# Substitutions in an antibody Fv directed at TrbM

The target is the TrbM protein from Pseudomonadaceae.

Target sequence (residues cited without a prefix): MKLNKLLTSIWLGTLLVASVPAHAKDPCKTVLCMWGKLKGAGTVDNCDSAVSDYFDIIKKKKGKIRWSATADARQDFLDSCPAADSDKTKQINNKFGKLRG

Starting Fv (heavy chain H: and light chain L:, each numbered sequentially): VH: EVQLQESGPSLVKPSQTLSLTCSVTGDSVTNDYWSWIRKFPGNKLEYMGYIRLAGSSDYHPSLKSRISITRDTSKNQYYLQLNSVTTEDTATYYCASREDLVWGAGTTVTVSS VL: DIVLTQSPATLSVTPGDSVSLSCRASQSVDDDLHWYQQKSHESPRLLIKYASDLESGIPSRFSGSGSGTDFTLSINSVETEDFGMYFCQQDDDSPETFGGGTKLEIK

Computed backbone of the complex, before any changes:
Amino acid sequence: MKLNKLLTSIWLGTLLVASVPAHAKDPCKTVLCMWGKLKGAGTVDNCDSAVSDYFDIIKKKKGKIRWSATADARQDFLDSCPAADSDKTKQINNKFGKLRG
Amino acid sequence: EVQLQESGPSLVKPSQTLSLTCSVTGDSVTNDYWSWIRKFPGNKLEYMGYIRLAGSSDYHPSLKSRISITRDTSKNQYYLQLNSVTTEDTATYYCASREDLVWGAGTTVTVSS
Amino acid sequence: DIVLTQSPATLSVTPGDSVSLSCRASQSVDDDLHWYQQKSHESPRLLIKYASDLESGIPSRFSGSGSGTDFTLSINSVETEDFGMYFCQQDDDSPETFGGGTKLEIK
Repeated sequence: MKLNKLLTSIWLGTLLVASVPAHAKDPCKTVLCMWGKLKGAGTVDNCDSAVSDYFDIIKKKKGKIRWSATADARQDFLDSCPAADSDKTKQINNKFGKLRG
Repeated sequence: EVQLQESGPSLVKPSQTLSLTCSVTGDSVTNDYWSWIRKFPGNKLEYMGYIRLAGSSDYHPSLKSRISITRDTSKNQYYLQLNSVTTEDTATYYCASREDLVWGAGTTVTVSS
Repeated sequence: DIVLTQSPATLSVTPGDSVSLSCRASQSVDDDLHWYQQKSHESPRLLIKYASDLESGIPSRFSGSGSGTDFTLSINSVETEDFGMYFCQQDDDSPETFGGGTKLEIK
């Protein structure tokens, strides 16, 4: 059974305002933060969780990390940002998709 | 049970574009990564590329300048387009599920004048 | 590209014989190595995934072993339906590649 790795949360308590006691993943912020990392901007403020969201995507089978599958899942996460330029998300993932972080 | 069926022309002229369709049943085309693989005369296999869950594609480097893999979620199909074919593109073309490793029956395409 | 070299190219046997087919990779693919059977005019059928995991519905006379660069598909007591082509595939690194195949034929 195949899984879509994006979690969609239904938030009913605060209209049009995300309430985030558990960290909700934001692929568009991750694209921005990882692009900055690729271009050597160093650590950009407010990017720690967005960068961790990317590197925490890990695909395992038989207790081993499957780096090709991990890179695919990371690419899909970046591409779930509707505004993302596919050329940029591919460049990010070519550099970082098979790294632990 | 996932089932895949290739369709398209069996004969294409050199310099034309080869266009093939894979019809998927038993799963949604958005729930897997979907591949195109070809077998040349002489039984050599080449992995051509695949389309991911979010719709981006990855291609064999030797084909990257002339290949396109796309999908239509409303028809539950995905497609191969190979531009500027030569007789060296004569092969049996398979669609396949990348994660389940299930293959279609294949369709033989001859590139000839 | 990771080259997968299968040997022997042809293996002629009598039903009831036990055989081993080799697949060697030009660099480590860990256990990201899969085995297929393909009979004439049929689609490839997955036998073994991840070097050693027997696919559901495949007879237990098939087994796989190895990791890294050296892999073996074993068939205990070959049956008449087992004759055909066998090939390995790696998906550890892009581009994914296939071996040249081993033909299992009746002696």

Every structure and every effect on binding described here comes from computation, not from experiment.

## L:aspartate 93 to leucine

L:Asp93, in CDR-L3, forms a salt bridge with Lys98 in a target loop. As for leucine at this position, the mutant is predicted to bind more loosely than the starting Fv, which remains the working design.

Leucine only grazes Lys98. L:Tyr50 also stops resting against Lys62, and L:Lys49 comes close to the like-charged Lys61. The loss of the charge pair is the simplest explanation.

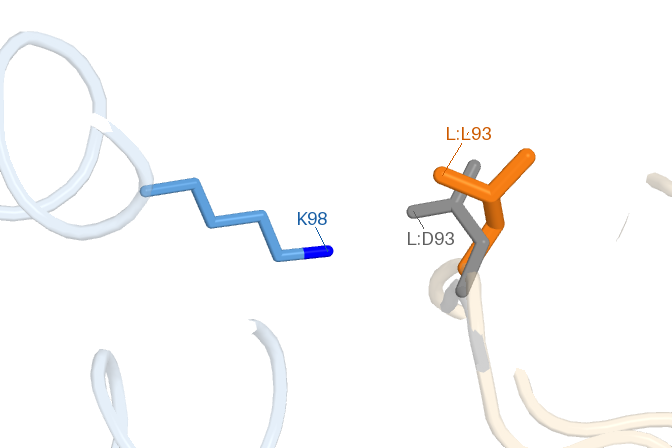
L:aspartate 93 to leucine beside Lys98, with the old side chain in gray, the new one in orange and the target in blue. Each close-up shows one of several predicted models, with close polar atoms joined by dashes; the text follows the consensus of the predictions, so the two can differ.

## L:aspartate 92 to tyrosine

The neighboring L:Asp92 makes only glancing contact with Ser68 and Lys98. If tyrosine is tested here, it is expected to come out ahead of the working design, and the substitution is carried forward.

The ring itself merely brushes Ser68, but H:Arg98 gains a hydrogen bond to that serine. The benefit may be indirect, since the tyrosine's own contacts do not explain it.

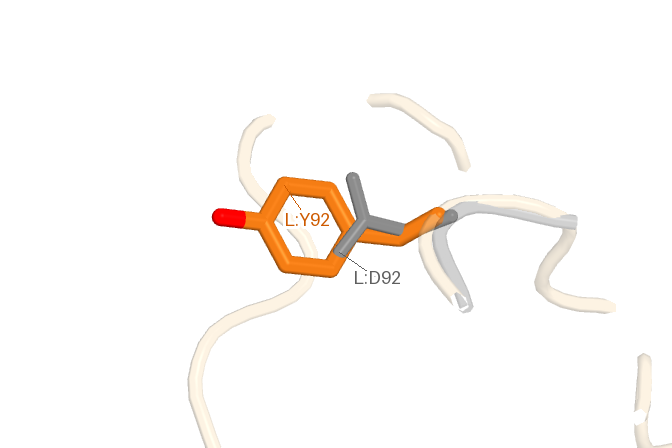
L:aspartate 92 to tyrosine, with no target residue near enough to be drawn.

## H:arginine 52 to threonine

H:Arg52, in CDR-H2, lies against Asp72, Gln75 and Asp76 on a target helix and forms a salt bridge with Asp72. Compared with the working design, threonine produces far looser predicted binding and is set aside.

The mutant cannot be placed reliably on the target, so its contacts are unknown. A short, neutral side chain probably supplies neither the reach nor the charge that suits this acidic surface.

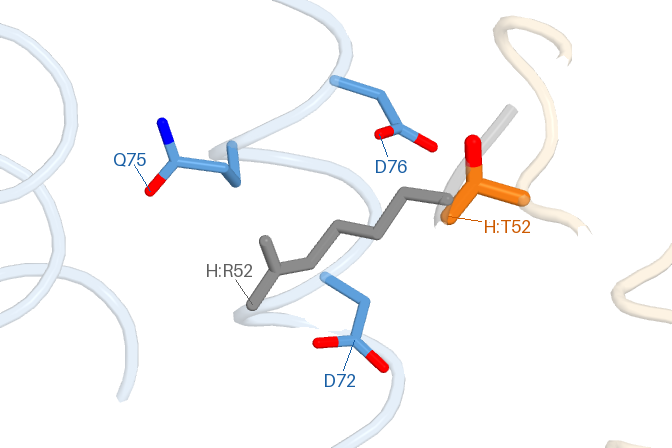
H:arginine 52 to threonine, shown with Asp72, Gln75 and Asp76.

## H:alanine 54 to arginine

H:Ala54, also in CDR-H2, hydrogen-bonds to Asp76 through its backbone and sits against Asp76 and Asp79. With arginine here, the Fv is expected to bind less avidly than the working design, so alanine stays.

Arginine keeps these contacts and reaches Ser80, but it forms no salt bridge, and H:Arg52 loses its packing against Asp76. The larger side chain may disturb its neighbor without finding a charge partner of its own.

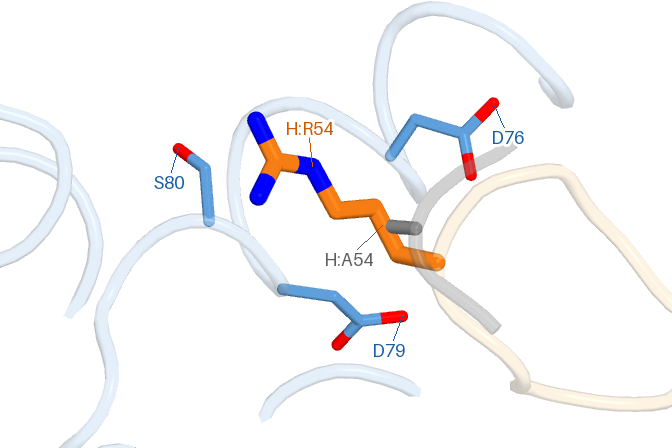
H:alanine 54 to arginine, shown with Asp76, Asp79 and Ser80.

## H:leucine 53 to lysine

In the same loop, H:Leu53 rests on Asp76 and makes a backbone hydrogen bond to it. In the lysine mutant, the modelled interaction is strengthened, and H:Lys53 joins the working design.

The backbone bond survives, the packing disappears and no salt bridge forms, so direct contacts do not account for the gain. A flexible cation may simply suit the surroundings of an acidic helix better than a hydrophobic group does.

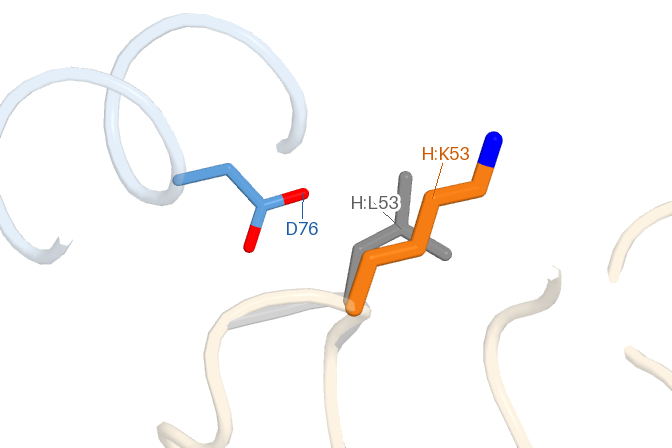
H:leucine 53 to lysine, shown with Asp76.

## L:aspartate 53 to threonine

L:Asp53, in CDR-L2, lies against Lys62 of a target loop and pairs with its charge. Regarding threonine here, the prediction is looser binding than the working design, which is left unchanged.

Threonine scarcely reaches Lys62, and L:Tyr50 loses its packing against that lysine as well. The likely cost is that CDR-L2 no longer offers Lys62 a carboxylate.

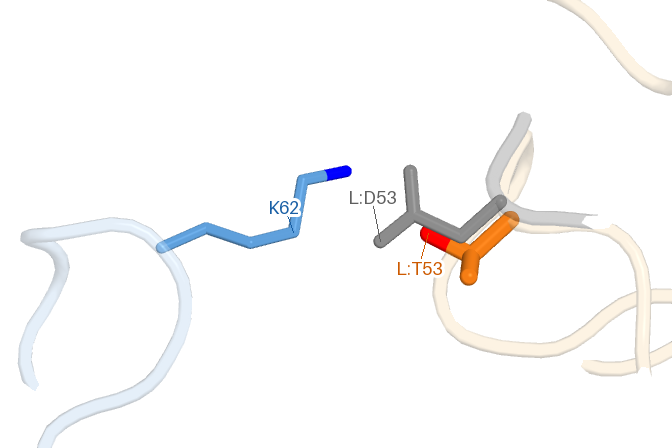
L:aspartate 53 to threonine, shown with Lys62.

## L:aspartate 31 to asparagine

In the working design, L:Asp31 of CDR-L1 also forms a salt bridge with Lys62. If asparagine is tested, it is predicted to fall behind, so aspartate is retained.

The amide hydrogen-bonds to Arg66, but the salt bridge is gone. Lys62 also loses its hold on L:Tyr50 and its hydrogen bond with L:Ser52. Because asparagine nearly matches aspartate in shape, charge is probably what matters here.

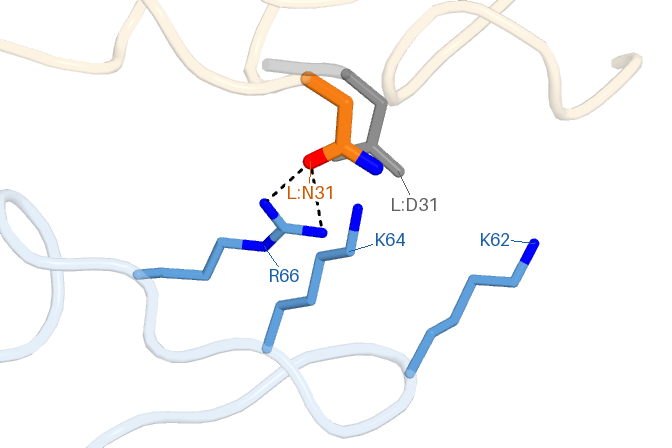
L:aspartate 31 to asparagine, shown with Lys62, Lys64 and Arg66.

## L:aspartate 91 to serine

L:Asp91, in CDR-L3, only skims Ser68. Serine, set against the working design, produces equivalent computed binding and is not adopted.

The new side chain makes the same faint contact. This aspartate has no salt bridge with the target to lose, which may explain the tolerance.

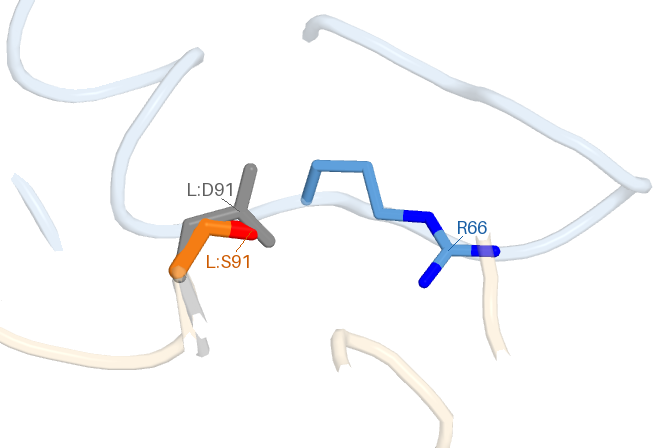
L:aspartate 91 to serine, shown with Arg66.

## H:arginine 98 to histidine

H:Arg98, in CDR-H3, forms a salt bridge with Asp72. With histidine in its place, the Fv is predicted to bind less avidly, and the working design keeps arginine.

Histidine hardly reaches Asp72, although H:Tyr33 gains a hydrogen bond to that residue's backbone. Shorter and mostly uncharged at neutral pH, histidine is probably a poor replacement in this ion pair.

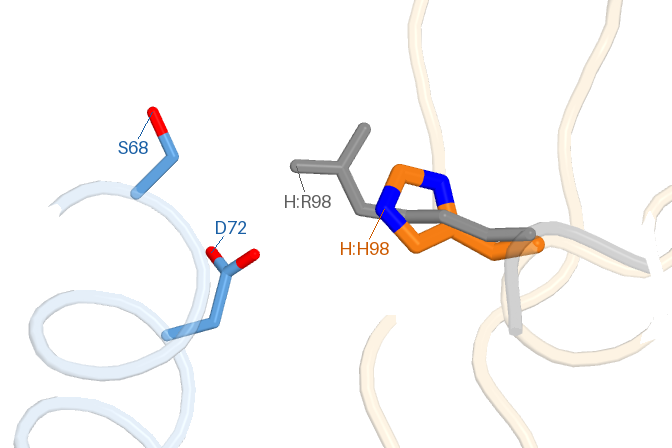
H:arginine 98 to histidine, shown with Ser68 and Asp72.

## H:serine 57 to alanine

H:Ser57, in CDR-H2, makes a backbone hydrogen bond to Lys90 on a target helix. In the alanine mutant, the modelled interaction is preserved at about the same strength, and the working design stays as it is.

The bond to Lys90 persists, as befits a main-chain contact. The serine hydroxyl appears to contribute little.

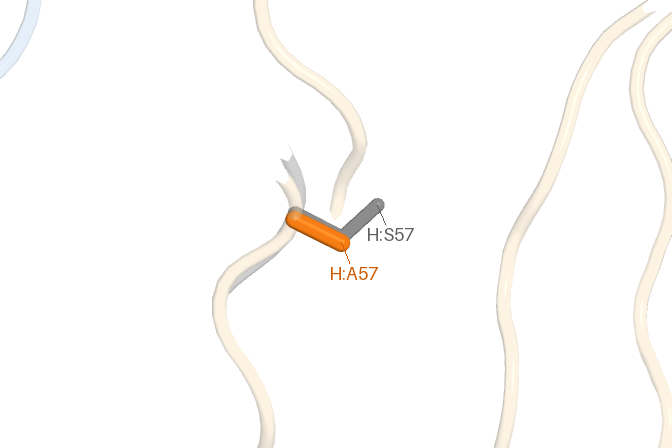
H:serine 57 to alanine, with no target residue near enough to be drawn.

## L:serine 94 to aspartate

L:Ser94, in CDR-L3, has marginal contact with Lys98. As for aspartate here, the mutant is predicted to bind much like the working design and is not carried forward.

The carboxylate brushes Ser68 and Lys98 without forming a salt bridge. Merely lying near this lysine seems to earn it nothing.

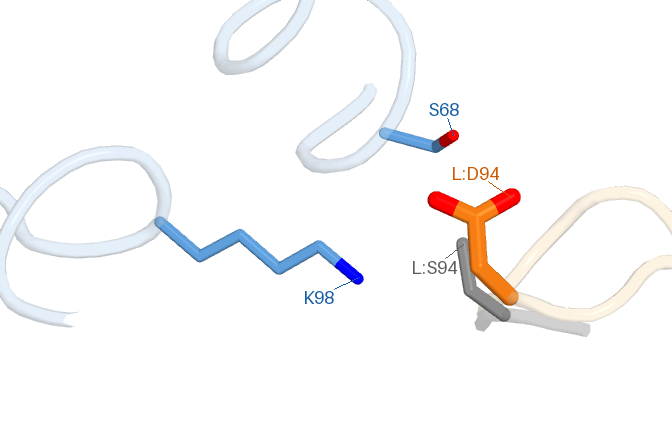
L:serine 94 to aspartate beside Ser68 and Lys98, with the old binder laid onto the new pose.

## H:aspartate 32 to serine, H:serine 57 to alanine, L:serine 52 to aspartate and L:aspartate 53 to threonine

H:Asp32, in CDR-H1, has no lasting contact with the target, and H:Ser57 holds Lys90 through its backbone. In CDR-L2, L:Ser52 hydrogen-bonds to Lys62, while L:Asp53 lies against that lysine in a salt bridge. If the four substitutions are tested together, they are expected to come out ahead of the working design, and all are carried forward.

H:Ser32 still has no steady partner, and H:Ala57 keeps the backbone bond. L:Thr53 only grazes Lys62, but L:Asp52 now supplies the salt bridge. Moving the carboxylate by one position plausibly offsets the threonine, which is unfavorable alone. No single substitution can be credited with the gain.

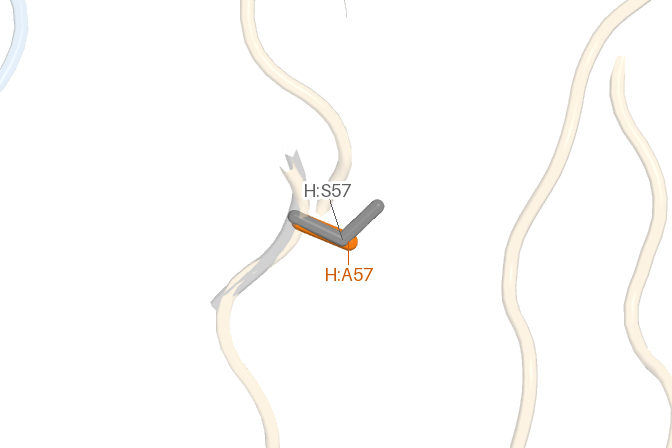
H:serine 57 to alanine within the combined mutant, with no target residue near enough to be drawn.

## H:tyrosine 33 to proline, H:tyrosine 50 to aspartate, L:aspartate 31 to histidine and L:threonine 53 to serine

H:Tyr33, in CDR-H1, rests on Asp72 and Asp76 and hydrogen-bonds to the latter. H:Tyr50, in CDR-H2, lies against Asp72 and hydrogen-bonds to it. L:Asp31 now forms salt bridges with Lys62, Lys64 and Arg66, while L:Thr53 skims Lys62. Compared with the working design, this combination produces far looser predicted binding and is discarded.

No dependable arrangement of the complex emerges. Plausible causes include the loss of both aromatic rings, a new negative charge near Asp72 and the removal of an acid from beside the basic loop, but their shares cannot be separated.

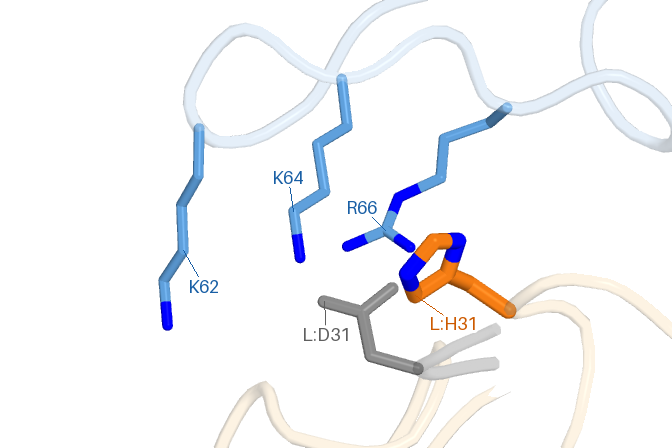
L:aspartate 31 to histidine, shown with Lys62, Lys64 and Arg66.

## L:tyrosine 50 to glutamine

L:Tyr50, in CDR-L2, lies against Lys61, Lys62 and Arg66 and makes a backbone hydrogen bond to Lys62. With glutamine, the Fv is expected to bind far less avidly than the working design, so tyrosine stays.

Only the backbone bond remains. Lysine and arginine carry their charges on long hydrocarbon stems, and the ring probably gives these a broad surface that glutamine cannot provide.

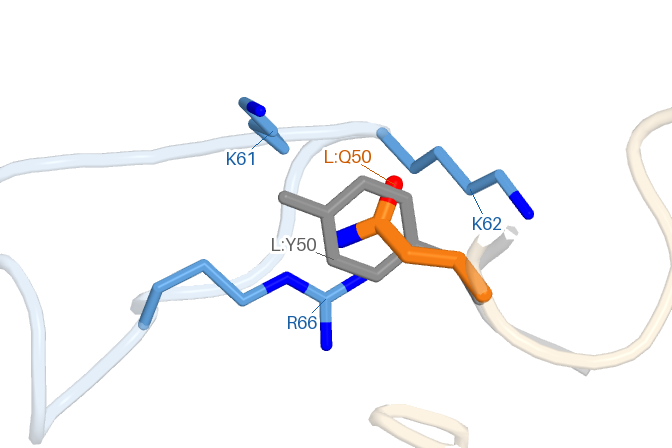
L:tyrosine 50 to glutamine, shown with Lys61, Lys62 and Arg66.

## L:aspartate 91 to asparagine

L:Asp91 of CDR-L3 still makes only slight contact with Ser68. In the asparagine mutant, the computed interaction is essentially preserved, and the working design is unchanged.

Asparagine touches Ser68 just as lightly. Together with the serine mutant, this suggests that the charge at this position is dispensable.

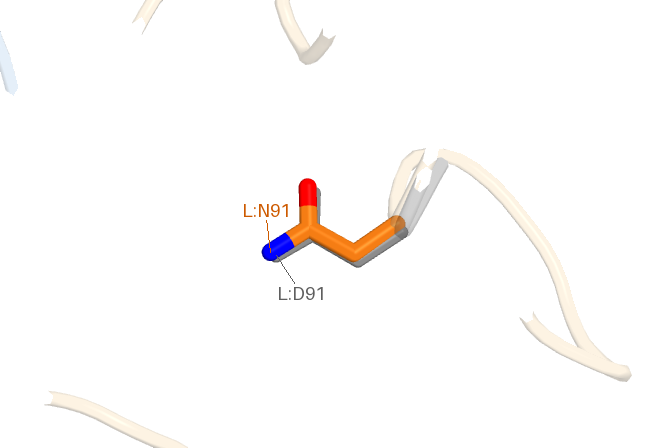
L:aspartate 91 to asparagine, with no target residue near enough to be drawn.

## H:serine 56 to arginine, H:alanine 57 to valine, L:aspartate 31 to isoleucine and L:aspartate 91 to threonine

In CDR-H2, H:Ser56 hydrogen-bonds to Asp79, and the H:Ala57 backbone to Lys90. L:Asp31 pairs with Lys62, Lys64 and Arg66, and L:Asp91 brushes Ser68. Regarding this combination, the prediction is far looser binding than the working design, and none of it is kept.

The Fv shifts on the target. H:Arg56 rests on Asp79 and hydrogen-bonds to the Ala84 backbone, while H:Val57 loses the bond to Lys90. L:Ile31 merely lies against Arg66, and L:Thr91 still brushes Ser68. H:Tyr50 lets go of Asp72, and H:Arg52 no longer packs against it.

New links form from H:Arg52 to Asp79, L:Asp32 to Ser68 and the L:Tyr92 backbone to Lys98, but they apparently fail to compensate. Losing the L:Asp31 charge probably contributes, given the earlier asparagine mutant there, although no substitution is isolated.

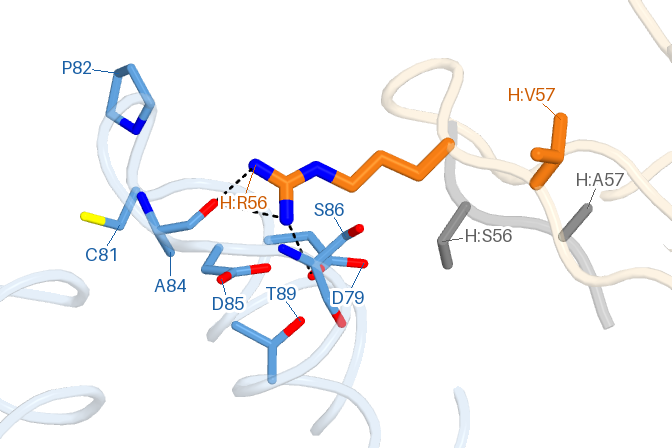
H:serine 56 to arginine and H:alanine 57 to valine, shown with target residues including Asp79, Ala84 and Thr89.

## L:aspartate 32 to glutamate

L:Asp32, in CDR-L1, forms a salt bridge with Arg66. If glutamate is tested, it is expected to come out level with the working design, which keeps aspartate.

Glutamate makes the same bridge. The flexible partners presumably absorb the extra methylene group.

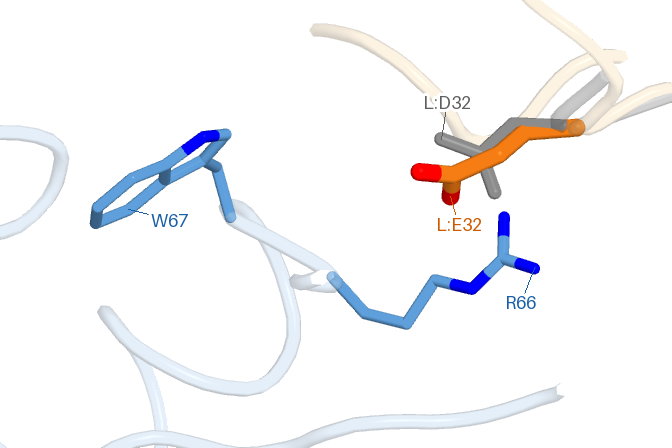
L:aspartate 32 to glutamate, shown with Arg66 and Trp67.

## H:tyrosine 50 to phenylalanine, H:serine 56 to arginine, L:aspartate 32 to tyrosine and L:threonine 53 to isoleucine

H:Tyr50 rests on Asp72 and hydrogen-bonds to it, H:Ser56 bonds to Asp79, L:Asp32 pairs with Arg66, and L:Thr53 grazes Lys62. Compared with the working design, these substitutions together produce far looser computed binding and are not adopted.

The modelled placement is too uncertain to assign contacts. Removing the hydroxyl that serves Asp72 and the carboxylate that serves Arg66 could both be costly, as could the bulk of H:Arg56, but the individual effects remain unresolved.

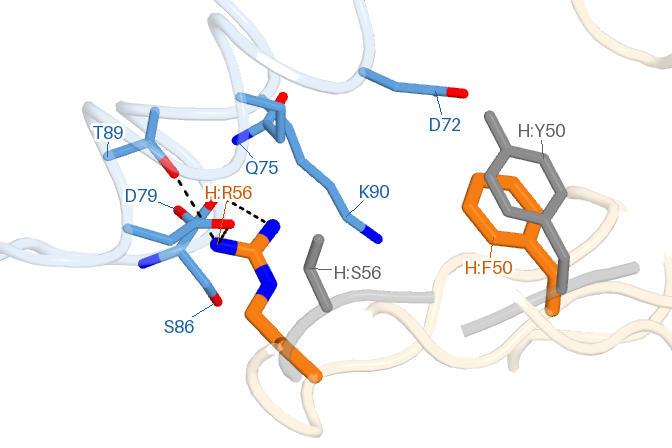
H:serine 56 to arginine and H:tyrosine 50 to phenylalanine, shown with target residues including Asp72, Gln75 and Asp79.

## The final design and what TrbM asks of a binder

The best design overall carries H:aspartate 32 to serine, H:leucine 53 to lysine, H:serine 57 to alanine, L:serine 52 to aspartate, L:aspartate 53 to threonine and L:aspartate 92 to tyrosine. Its interface is modelled with confidence, and it is predicted to bind far better than the starting Fv.

Final sequence: VH: EVQLQESGPSLVKPSQTLSLTCSVTGDSVTNSYWSWIRKFPGNKLEYMGYIRKAGSADYHPSLKSRISITRDTSKNQYYLQLNSVTTEDTATYYCASREDLVWGAGTTVTVSS VL: DIVLTQSPATLSVTPGDSVSLSCRASQSVDDDLHWYQQKSHESPRLLIKYADTLESGIPSRFSGSGSGTDFTLSINSVETEDFGMYFCQQDYDSPETFGGGTKLEIK

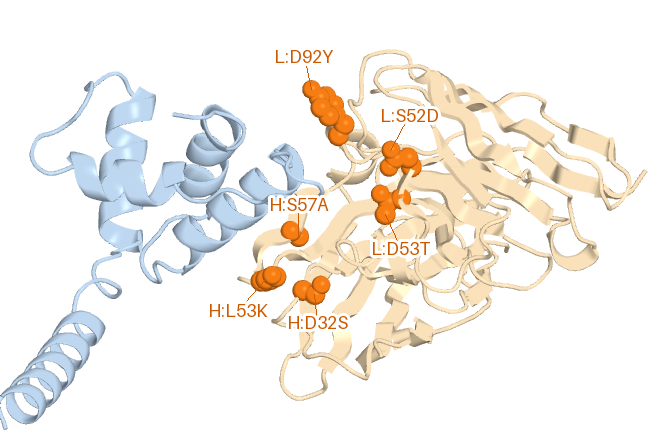
The whole final complex, with the target in pale blue, the binder in pale orange and side chains that differ from the start as orange spheres.

The predictions favor a binder that matches two oppositely charged surfaces. On the acidic helix bearing Asp72, Asp76 and Asp79, they favor the long cations H:Arg52 and H:Arg98, accompanied by hydrogen bonds from H:Tyr33, H:Tyr50 and H:Ser56. Lysine is preferred to leucine at H:53 and alanine to arginine at H:54, while the backbone contact at H:57 accepts serine or alanine.

On the basic loop from Lys61 to Arg66, they favor the ring of L:Tyr50 flanked by carboxylates: L:Asp31, aspartate or glutamate at L:32, and aspartate at L:52 or L:53. In CDR-L3, L:Asp93 serves target Lys98 and tyrosine is preferred to aspartate at L:92, whereas L:91 and L:94 tolerate the small polar replacements tried.

The predictions disfavor shortening the salt-bridging arginines, giving up the L:Tyr50 ring, and neutralizing a paired carboxylate without supplying another nearby. An added complementary charge is no assurance of a gain, because its value depends on exactly where it sits.